Interviewer: At this site on the archaeal signal recognition particle 19 kDa protein, a proline sits in a loop among aromatic and positively charged side chains. Facing it is a 64-residue minibinder.

The target sequence is: MRDKWVLWPIYFDIDASKKEGRKVGKELAVKNPTADEIFRAAKKLGLNPVKEEKAYPKRWWRKEGRVLVEKKGRKTDIIKRIAEIIKQNRGNI

The starting binder is: MTNKEITLNLIDSVGEIEYDVQEVIINLREKGEGKKAIKKLMKIFDKLIDISLDLVDIEDELND

Structure prediction before any mutation:
Amino acid sequence: MRDKWVLWPIYFDIDASKKEGRKVGKELAVKNPTADEIFRAAKKLGLNPVKEEKAYPKRWWRKEGRVLVEKKGRKTDIIKRIAEIIKQNRGNI
Amino acid sequence: MTNKEITLNLIDSVGEIEYDVQEVIINLREKGEGKKAIKKLMKIFDKLIDISLDLVDIEDELND
């Protein structure tokens, strides 16, 4: 079992369905989320993030990257906290 | 453990399987190999997403 959670930009994408890969409700999602935004939010939370240049399988053509974070809690809780920070940083609450 | 906690663990476990399926797809695409296997793995990934969504709904309904 790996020691990090993998976070994809699509998890936070208001224009993606949950079937496509969004993992938060639209009230916590943003338009065109980026791996850089996930990285910065994870760093603010002390999760020691690492960016990787990988493509999400269901939209590989976007080449959006992904972020690995320390397993400092349940993945679902970490996803929510990152979504809140990204949305706050954008002023799109 | 409560039923909510067990269900949260199930969601995490299914998520680990999703990740491993994603990794095989990504690796095959980077090698330019396994076009037929990738097609099957994409279908498996779709089913795992469905399972995860159902488990989230179940977890939300539990009152532990």

How do they meet?

Designer: The binder's first helix runs from the target's R74 and W5 past W8 to that proline, P57. Its second helix covers target residues Y56, P57, K58, K18 and K19. Every structure and binding outcome here comes from computation rather than measurement.

Interviewer: Would N9→K + I26→M likely compromise the binder's hold?

Designer: Yes, the predicted hold is far weaker. In the first helix, N9 hydrogen-bonds to target R74, and I26 rests against target W8 and P57. The mutant has no reliable modelled placement, so its contacts are unknown and neither replacement can be singled out.

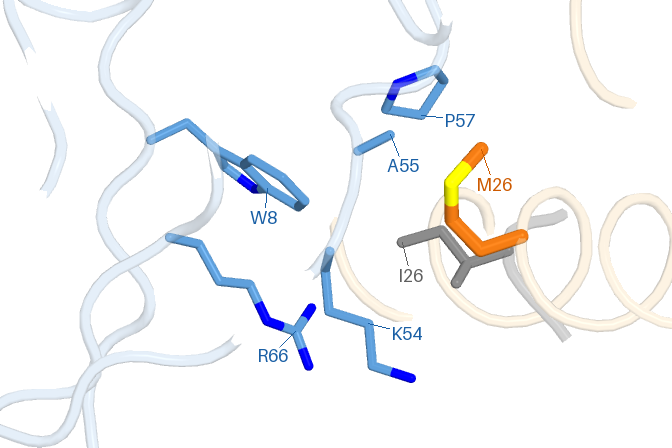
I26→M is shown near target W8, P57 and R66, with the old side chain gray, the new one orange and target residues blue. Throughout, dashed lines are the polar contacts of just the one model drawn; the text goes by what most predictions agree on, which may be fewer bonds.

Interviewer: How does binding shift, if at all, with L8→K?

Designer: It shows no real predicted shift. In the first helix, lysine lies against target R74 as leucine does, perhaps using its hydrocarbon stem, although binder D12 loses contact with target W5. The starting design stays.

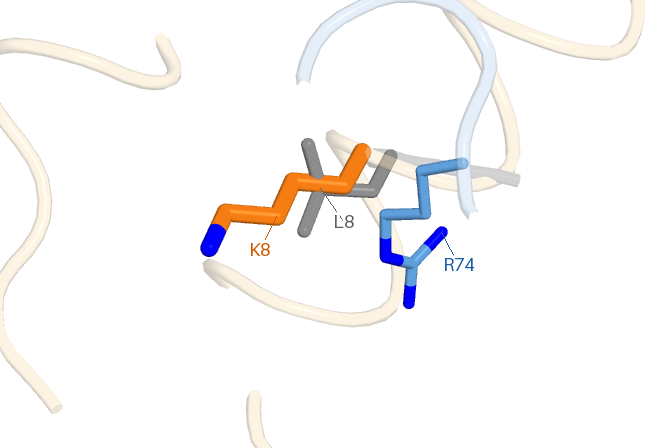
L8→K is shown beside target R74.

Interviewer: Where does I26→V + F45→V land relative to the starting design?

Designer: Far below it in predicted binding. V26 still reaches target W8 and P57 and adds K54. In the second helix, however, F45 covers target Y56, P57 and K58, whereas V45 only grazes K58, which binder I49 also stops touching. Losing the ring is a plausible cause, though the replacements come together.

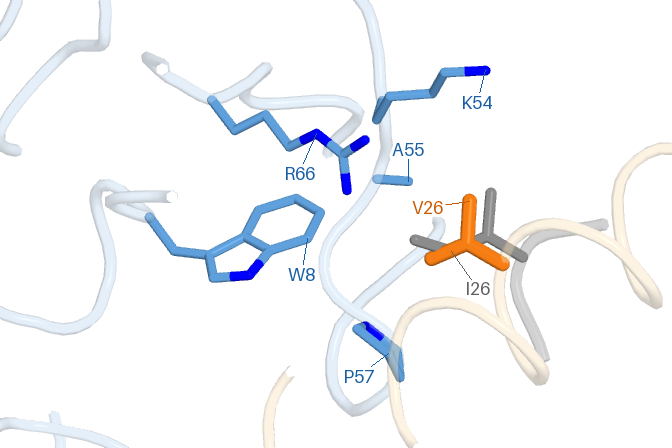
I26→V is shown with target W8, K54 and P57.

Interviewer: What is the net effect of Q22→E?

Designer: A net gain in predicted binding. This first-helix position keeps its hydrogen bond to target W8 and its contact with P57, and now also packs against W8, while binder I26 loses P57. A negative charge may suit such a basic surface, although no new salt bridge appears. This becomes the best design so far.

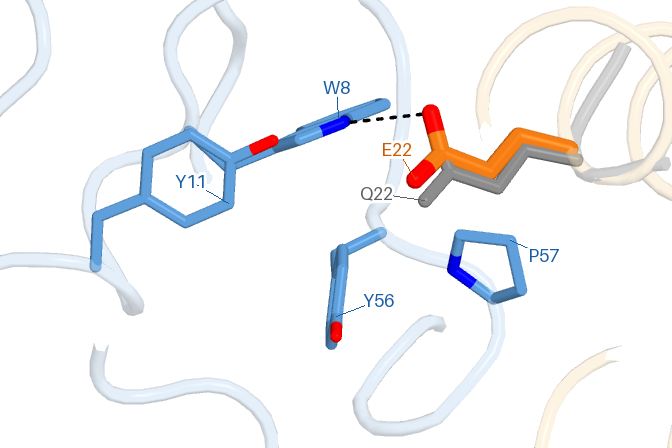
Q22→E is shown among target W8, Y11, Y56 and P57.

Interviewer: After E16→Q + E22→M, how well does it bind?

Designer: Less well than before, by prediction. Position 16 trades its salt bridge to target K71 for a hydrogen bond and leaves W5. M22 touches target W8, Y56 and P57 but lacks the hydrogen bond to W8. A salt bridge gained between binder D46 and target K19 apparently does not compensate.

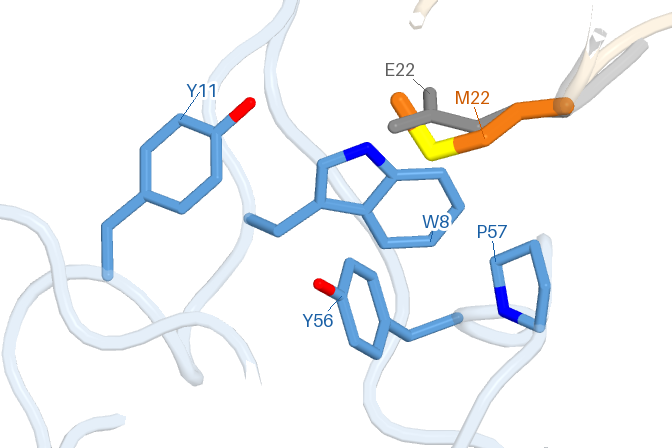
E22→M is shown with target W8, Y56 and P57.

Interviewer: Is I38→V an upgrade or a downgrade?

Designer: Neither, just a predicted sideways move. Neither side chain makes lasting contact with the target from this second-helix position, which probably explains why trimming it matters little. I38 stays.

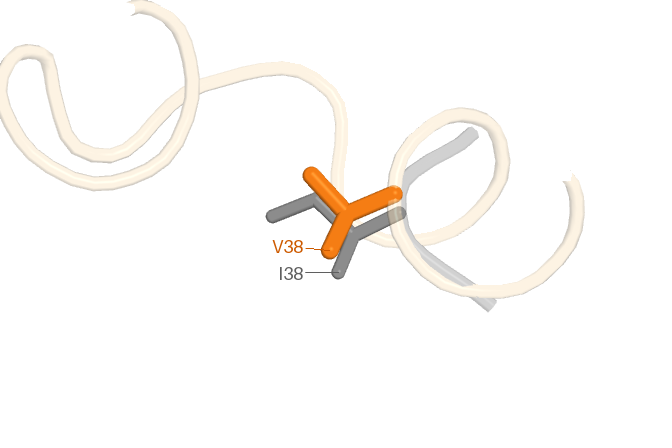
I38→V is shown with no target residue close enough to draw.

Interviewer: Would D12→Q + R29→L likely compromise the hold?

Designer: Yes, severely in the prediction. D12 hydrogen-bonds to the target's K75 backbone and touches W5 and R74, while glutamine keeps only W5. Farther along the first helix, R29 hydrogen-bonds to the target's P57 backbone and leans on W60, and leucine does neither. Binder F45 also loses P57. Either replacement could be responsible.

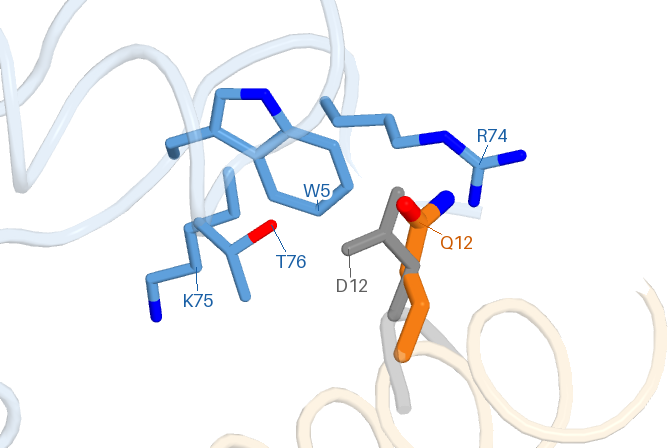
D12→Q is shown near target W5, R74, K75 and T76.

Interviewer: Can you tell me whether binding shifts with F45→I?

Designer: Predicted binding shifts downward. Isoleucine only brushes target P57 and K58 and misses Y56, and binder D46 loses a backbone hydrogen bond to target K19. Being hydrophobic seems insufficient here: like valine, isoleucine lacks the reach and broad face of the ring.

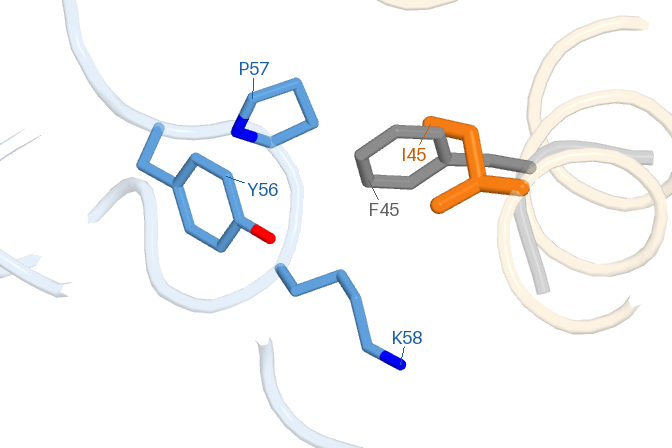
F45→I is shown beside target Y56, P57 and K58.

Interviewer: Where does I25→L land relative to the best design so far?

Designer: On par, as modelled. Both side chains meet target P57 from the first helix, suggesting that this contact tolerates either branching pattern. I25 is retained.

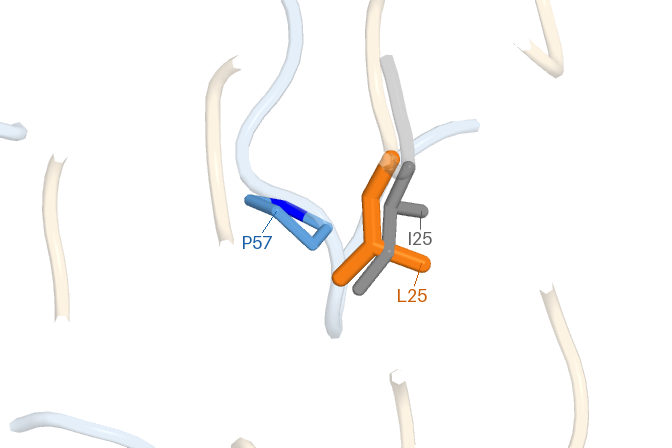
I25→L is shown next to target P57.

Interviewer: What is the net effect of E22→H?

Designer: A large net loss in predicted binding. Histidine touches target Y56 and P57 but gives up W8, hydrogen bond included. Binder I26 regains P57, yet F45 loses Y56, P57 and K58. The new ring may disturb how that target loop sits against the second helix.

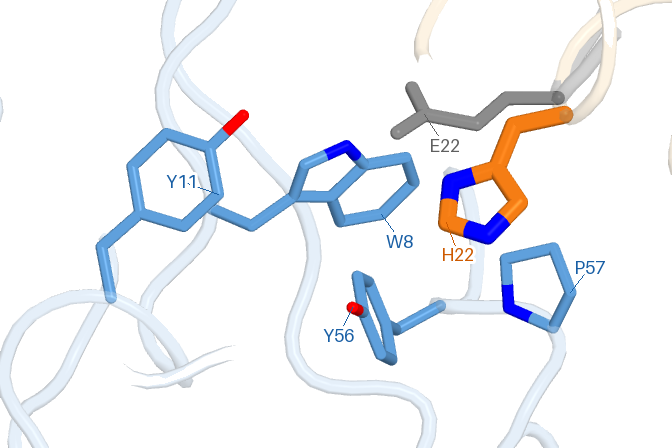
E22→H is shown among target W8, Y11, Y56 and P57.

Interviewer: After R29→F, how well does the mutant bind?

Designer: It is expected to bind far less well. Phenylalanine keeps contact with target W60 but cannot hydrogen-bond to the P57 backbone, and binder F45 loses P57, as it does in the mutant carrying L29. Arginine's bond to the backbone carbonyl may steady the loop for other binder residues.

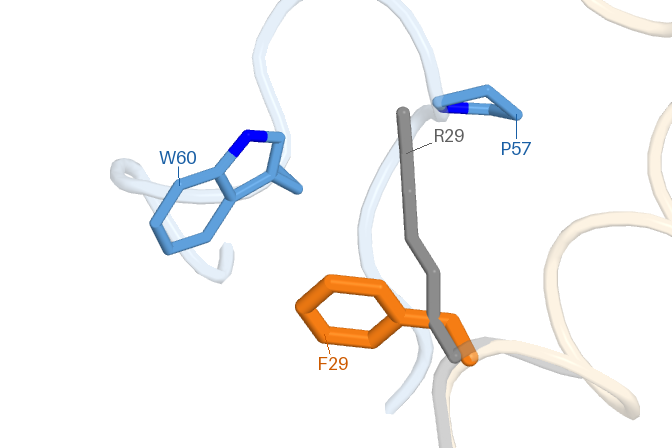
R29→F is shown with target P57 and W60.

Interviewer: Is E18→L + M42→V an upgrade or a downgrade?

Designer: A large predicted downgrade. E18, in the first helix, forms a salt bridge with target K23, and M42, in the second, lies against target P57 and K58. One replacement removes a charge and the other shortens a side chain, but the mutant cannot be placed with confidence, so the cause stays open.

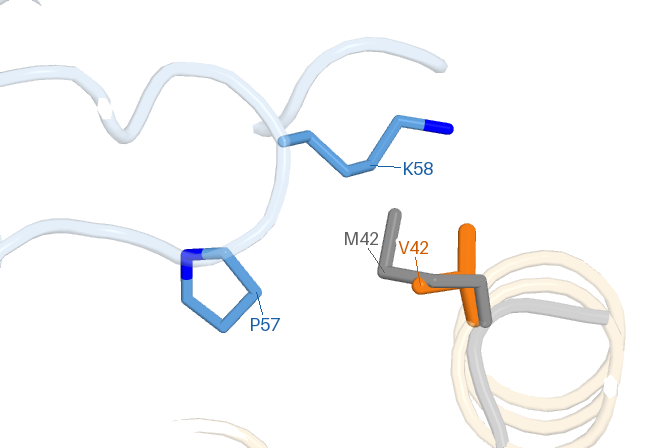
M42→V is shown near target P57 and K58, with the mutant laid onto the earlier design's pose.

Interviewer: Would N9→Y likely compromise the hold?

Designer: Yes, the modelled hold weakens. Asparagine's hydrogen bond to target R74 disappears, and tyrosine finds no stable contact in exchange. A compact polar group seems to fit better here.

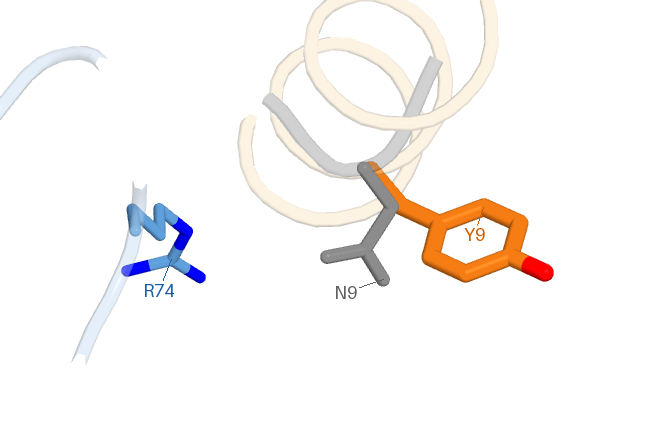
N9→Y is shown beside target R74.

Interviewer: How does binding shift, if at all, with L8→Y + E23→R?

Designer: Sharply downward in the prediction. L8's contact with target R74 and E23's salt bridge with target R66 both vanish, and neither new residue engages. The binder moves: its I11 meets target W5, E22 pairs with R66 and F45 meets W8, while its N9 loses R74 and its D12 and E16 lose W5. Repulsion between binder R23 and target R66 is plausible, but the tyrosine may contribute too.

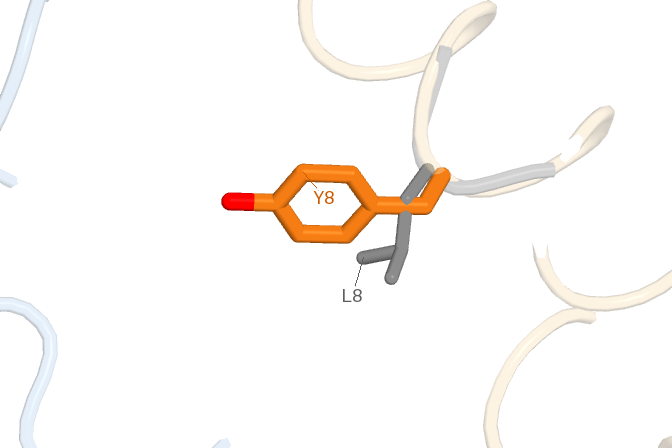
L8→Y is shown with the old binder laid onto the new pose and no target residue close enough to draw.

Interviewer: Where does I26→E land relative to the best design so far?

Designer: Far below it in predicted binding. Isoleucine rests against target W8, whereas the mutant has no dependable modelled position from which to read new contacts. Putting a charged group where a hydrophobic side chain covers the tryptophan is probably costly. I26 stays.

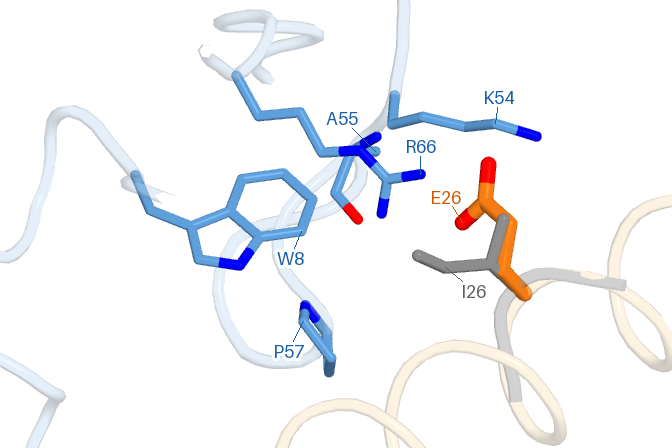
I26→E is shown near target W8, K54, P57 and R66.

Interviewer: What is the net effect of G15→S + E16→V?

Designer: A net gain in predicted binding, so both replacements carry forward with E22. Where glycine makes no lasting contact, serine lightly touches target W5 and K75. Valine stays against W5 and gives up the salt bridge to target K71. A nonpolar neighbour may suit the tryptophan, and replacing glycine may stabilise the first helix, but the two contributions cannot be separated.

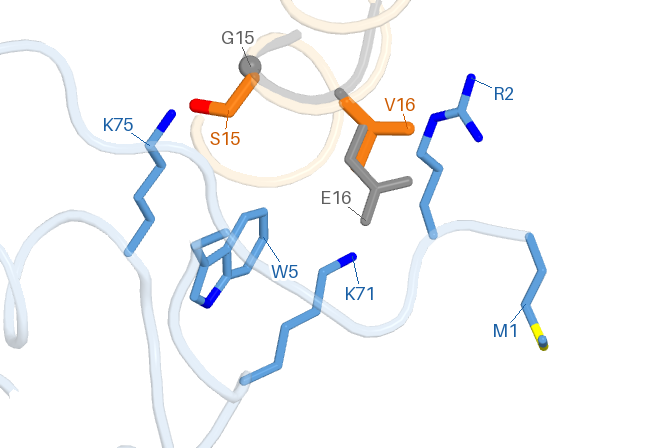
G15→S + E16→V is shown near target W5, K71 and K75.

Interviewer: After E22→V, how well does that design bind?

Designer: It is expected to bind about as well as before. Valine keeps target P57 but loses W8, while binder E18 loses its salt bridge to target K23 and binder I49 loses K58. The contacts do not explain this tolerance, which suggests that neither the charge nor the hydrogen bond at 22 is essential in this background. E22 stays.

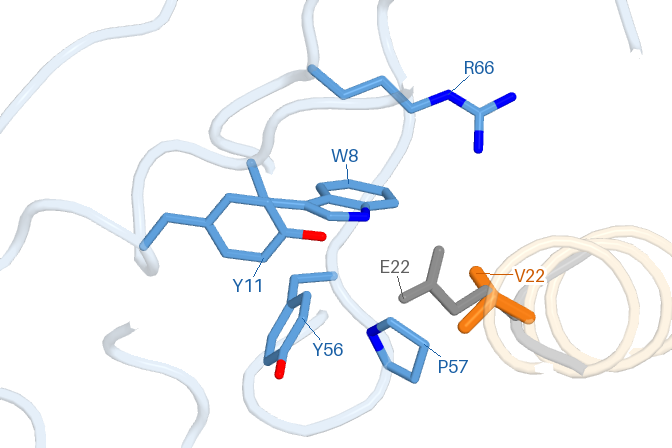
E22→V is shown with target W8, Y56, P57 and R66.

Interviewer: Is L8→Q an upgrade or a downgrade?

Designer: Neither; the prediction is a sideways move. Glutamine preserves the packing against target R74 and adds a hydrogen bond, which may gain little if it merely replaces bonds to water. L8 remains.

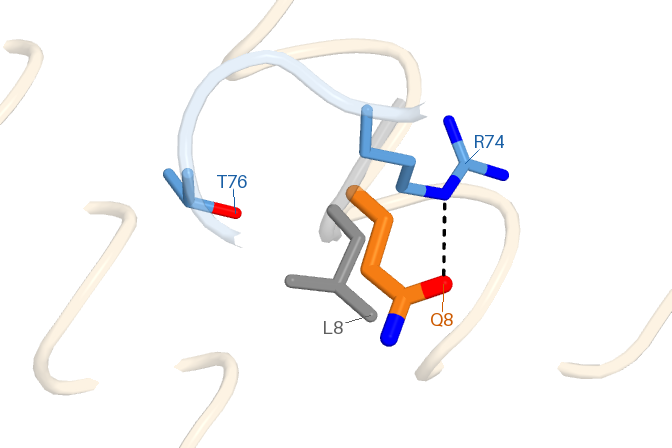
L8→Q is shown near target R74 and T76.

Interviewer: Would Y19→Q likely compromise the hold?

Designer: Unlikely; the predicted hold tightens, and the replacement is kept. In the middle of the first helix, tyrosine rests on target V6. Glutamine retains that contact, adds W5, and hydrogen-bonds to target K75 and the backbone of K4 and V6. Binder S15 also settles against W5. An amide can both donate and accept hydrogen bonds, which probably suits the available backbone of this target strand.

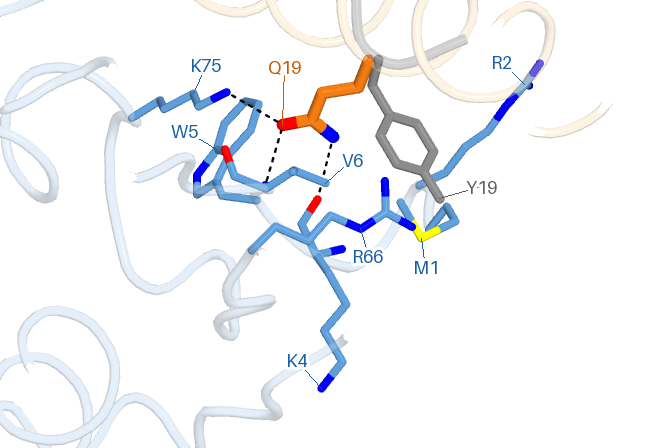
Y19→Q is shown among target K4, W5, V6 and K75.

Interviewer: Which design comes out best overall?

Designer: The one carrying G15→S + E16→V + Y19→Q + Q22→E. Its predicted binding is far better than the starting design's, and its interface is modelled with confidence.

Its sequence is: MTNKEITLNLIDSVSVIEQDVEEVIINLREKGEGKKAIKKLMKIFDKLIDISLDLVDIEDELND

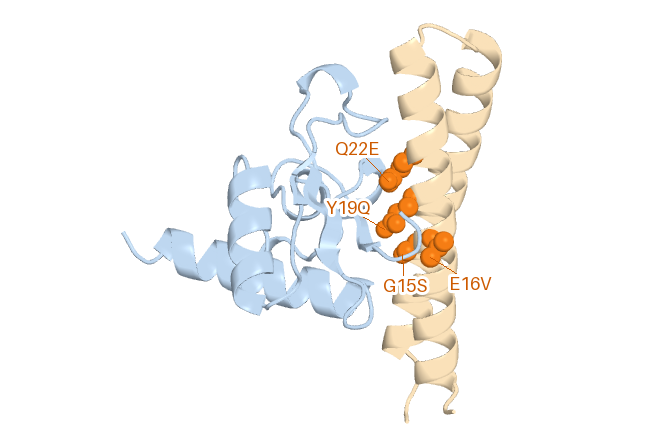
The whole final complex is shown with the target pale blue, the binder pale orange and side chains that differ from the start as orange spheres.

Interviewer: What does this target want from a binder?

Designer: Around the target's P57 loop, the predictions favor a broad aromatic ring at binder position 45 and an arginine at 29 that reaches the backbone. They favor a hydrophobic residue such as isoleucine at 26, against target W8. Along the target's W5 strand, they favor glutamine at 19 and the pairing of serine at 15 with valine at 16, while asparagine at 9 supplies a hydrogen bond to target R74. Glutamate at 22 is predicted to improve on glutamine, though valine matches it in a later background.

Binder acids at 18, 20, 23, 30, 46 and 50 pair with the target's lysines and arginines, and D12 reaches its backbone, but no mutant isolates their individual worth. Positions 8, 25 and 38 tolerate the single replacements tried. The predictions argue against smaller branched side chains at 45, histidine at 22, tyrosine at 9, losing the hydrogen-bond donor at 29, and putting an acid at 26, however positively charged the surrounding surface is.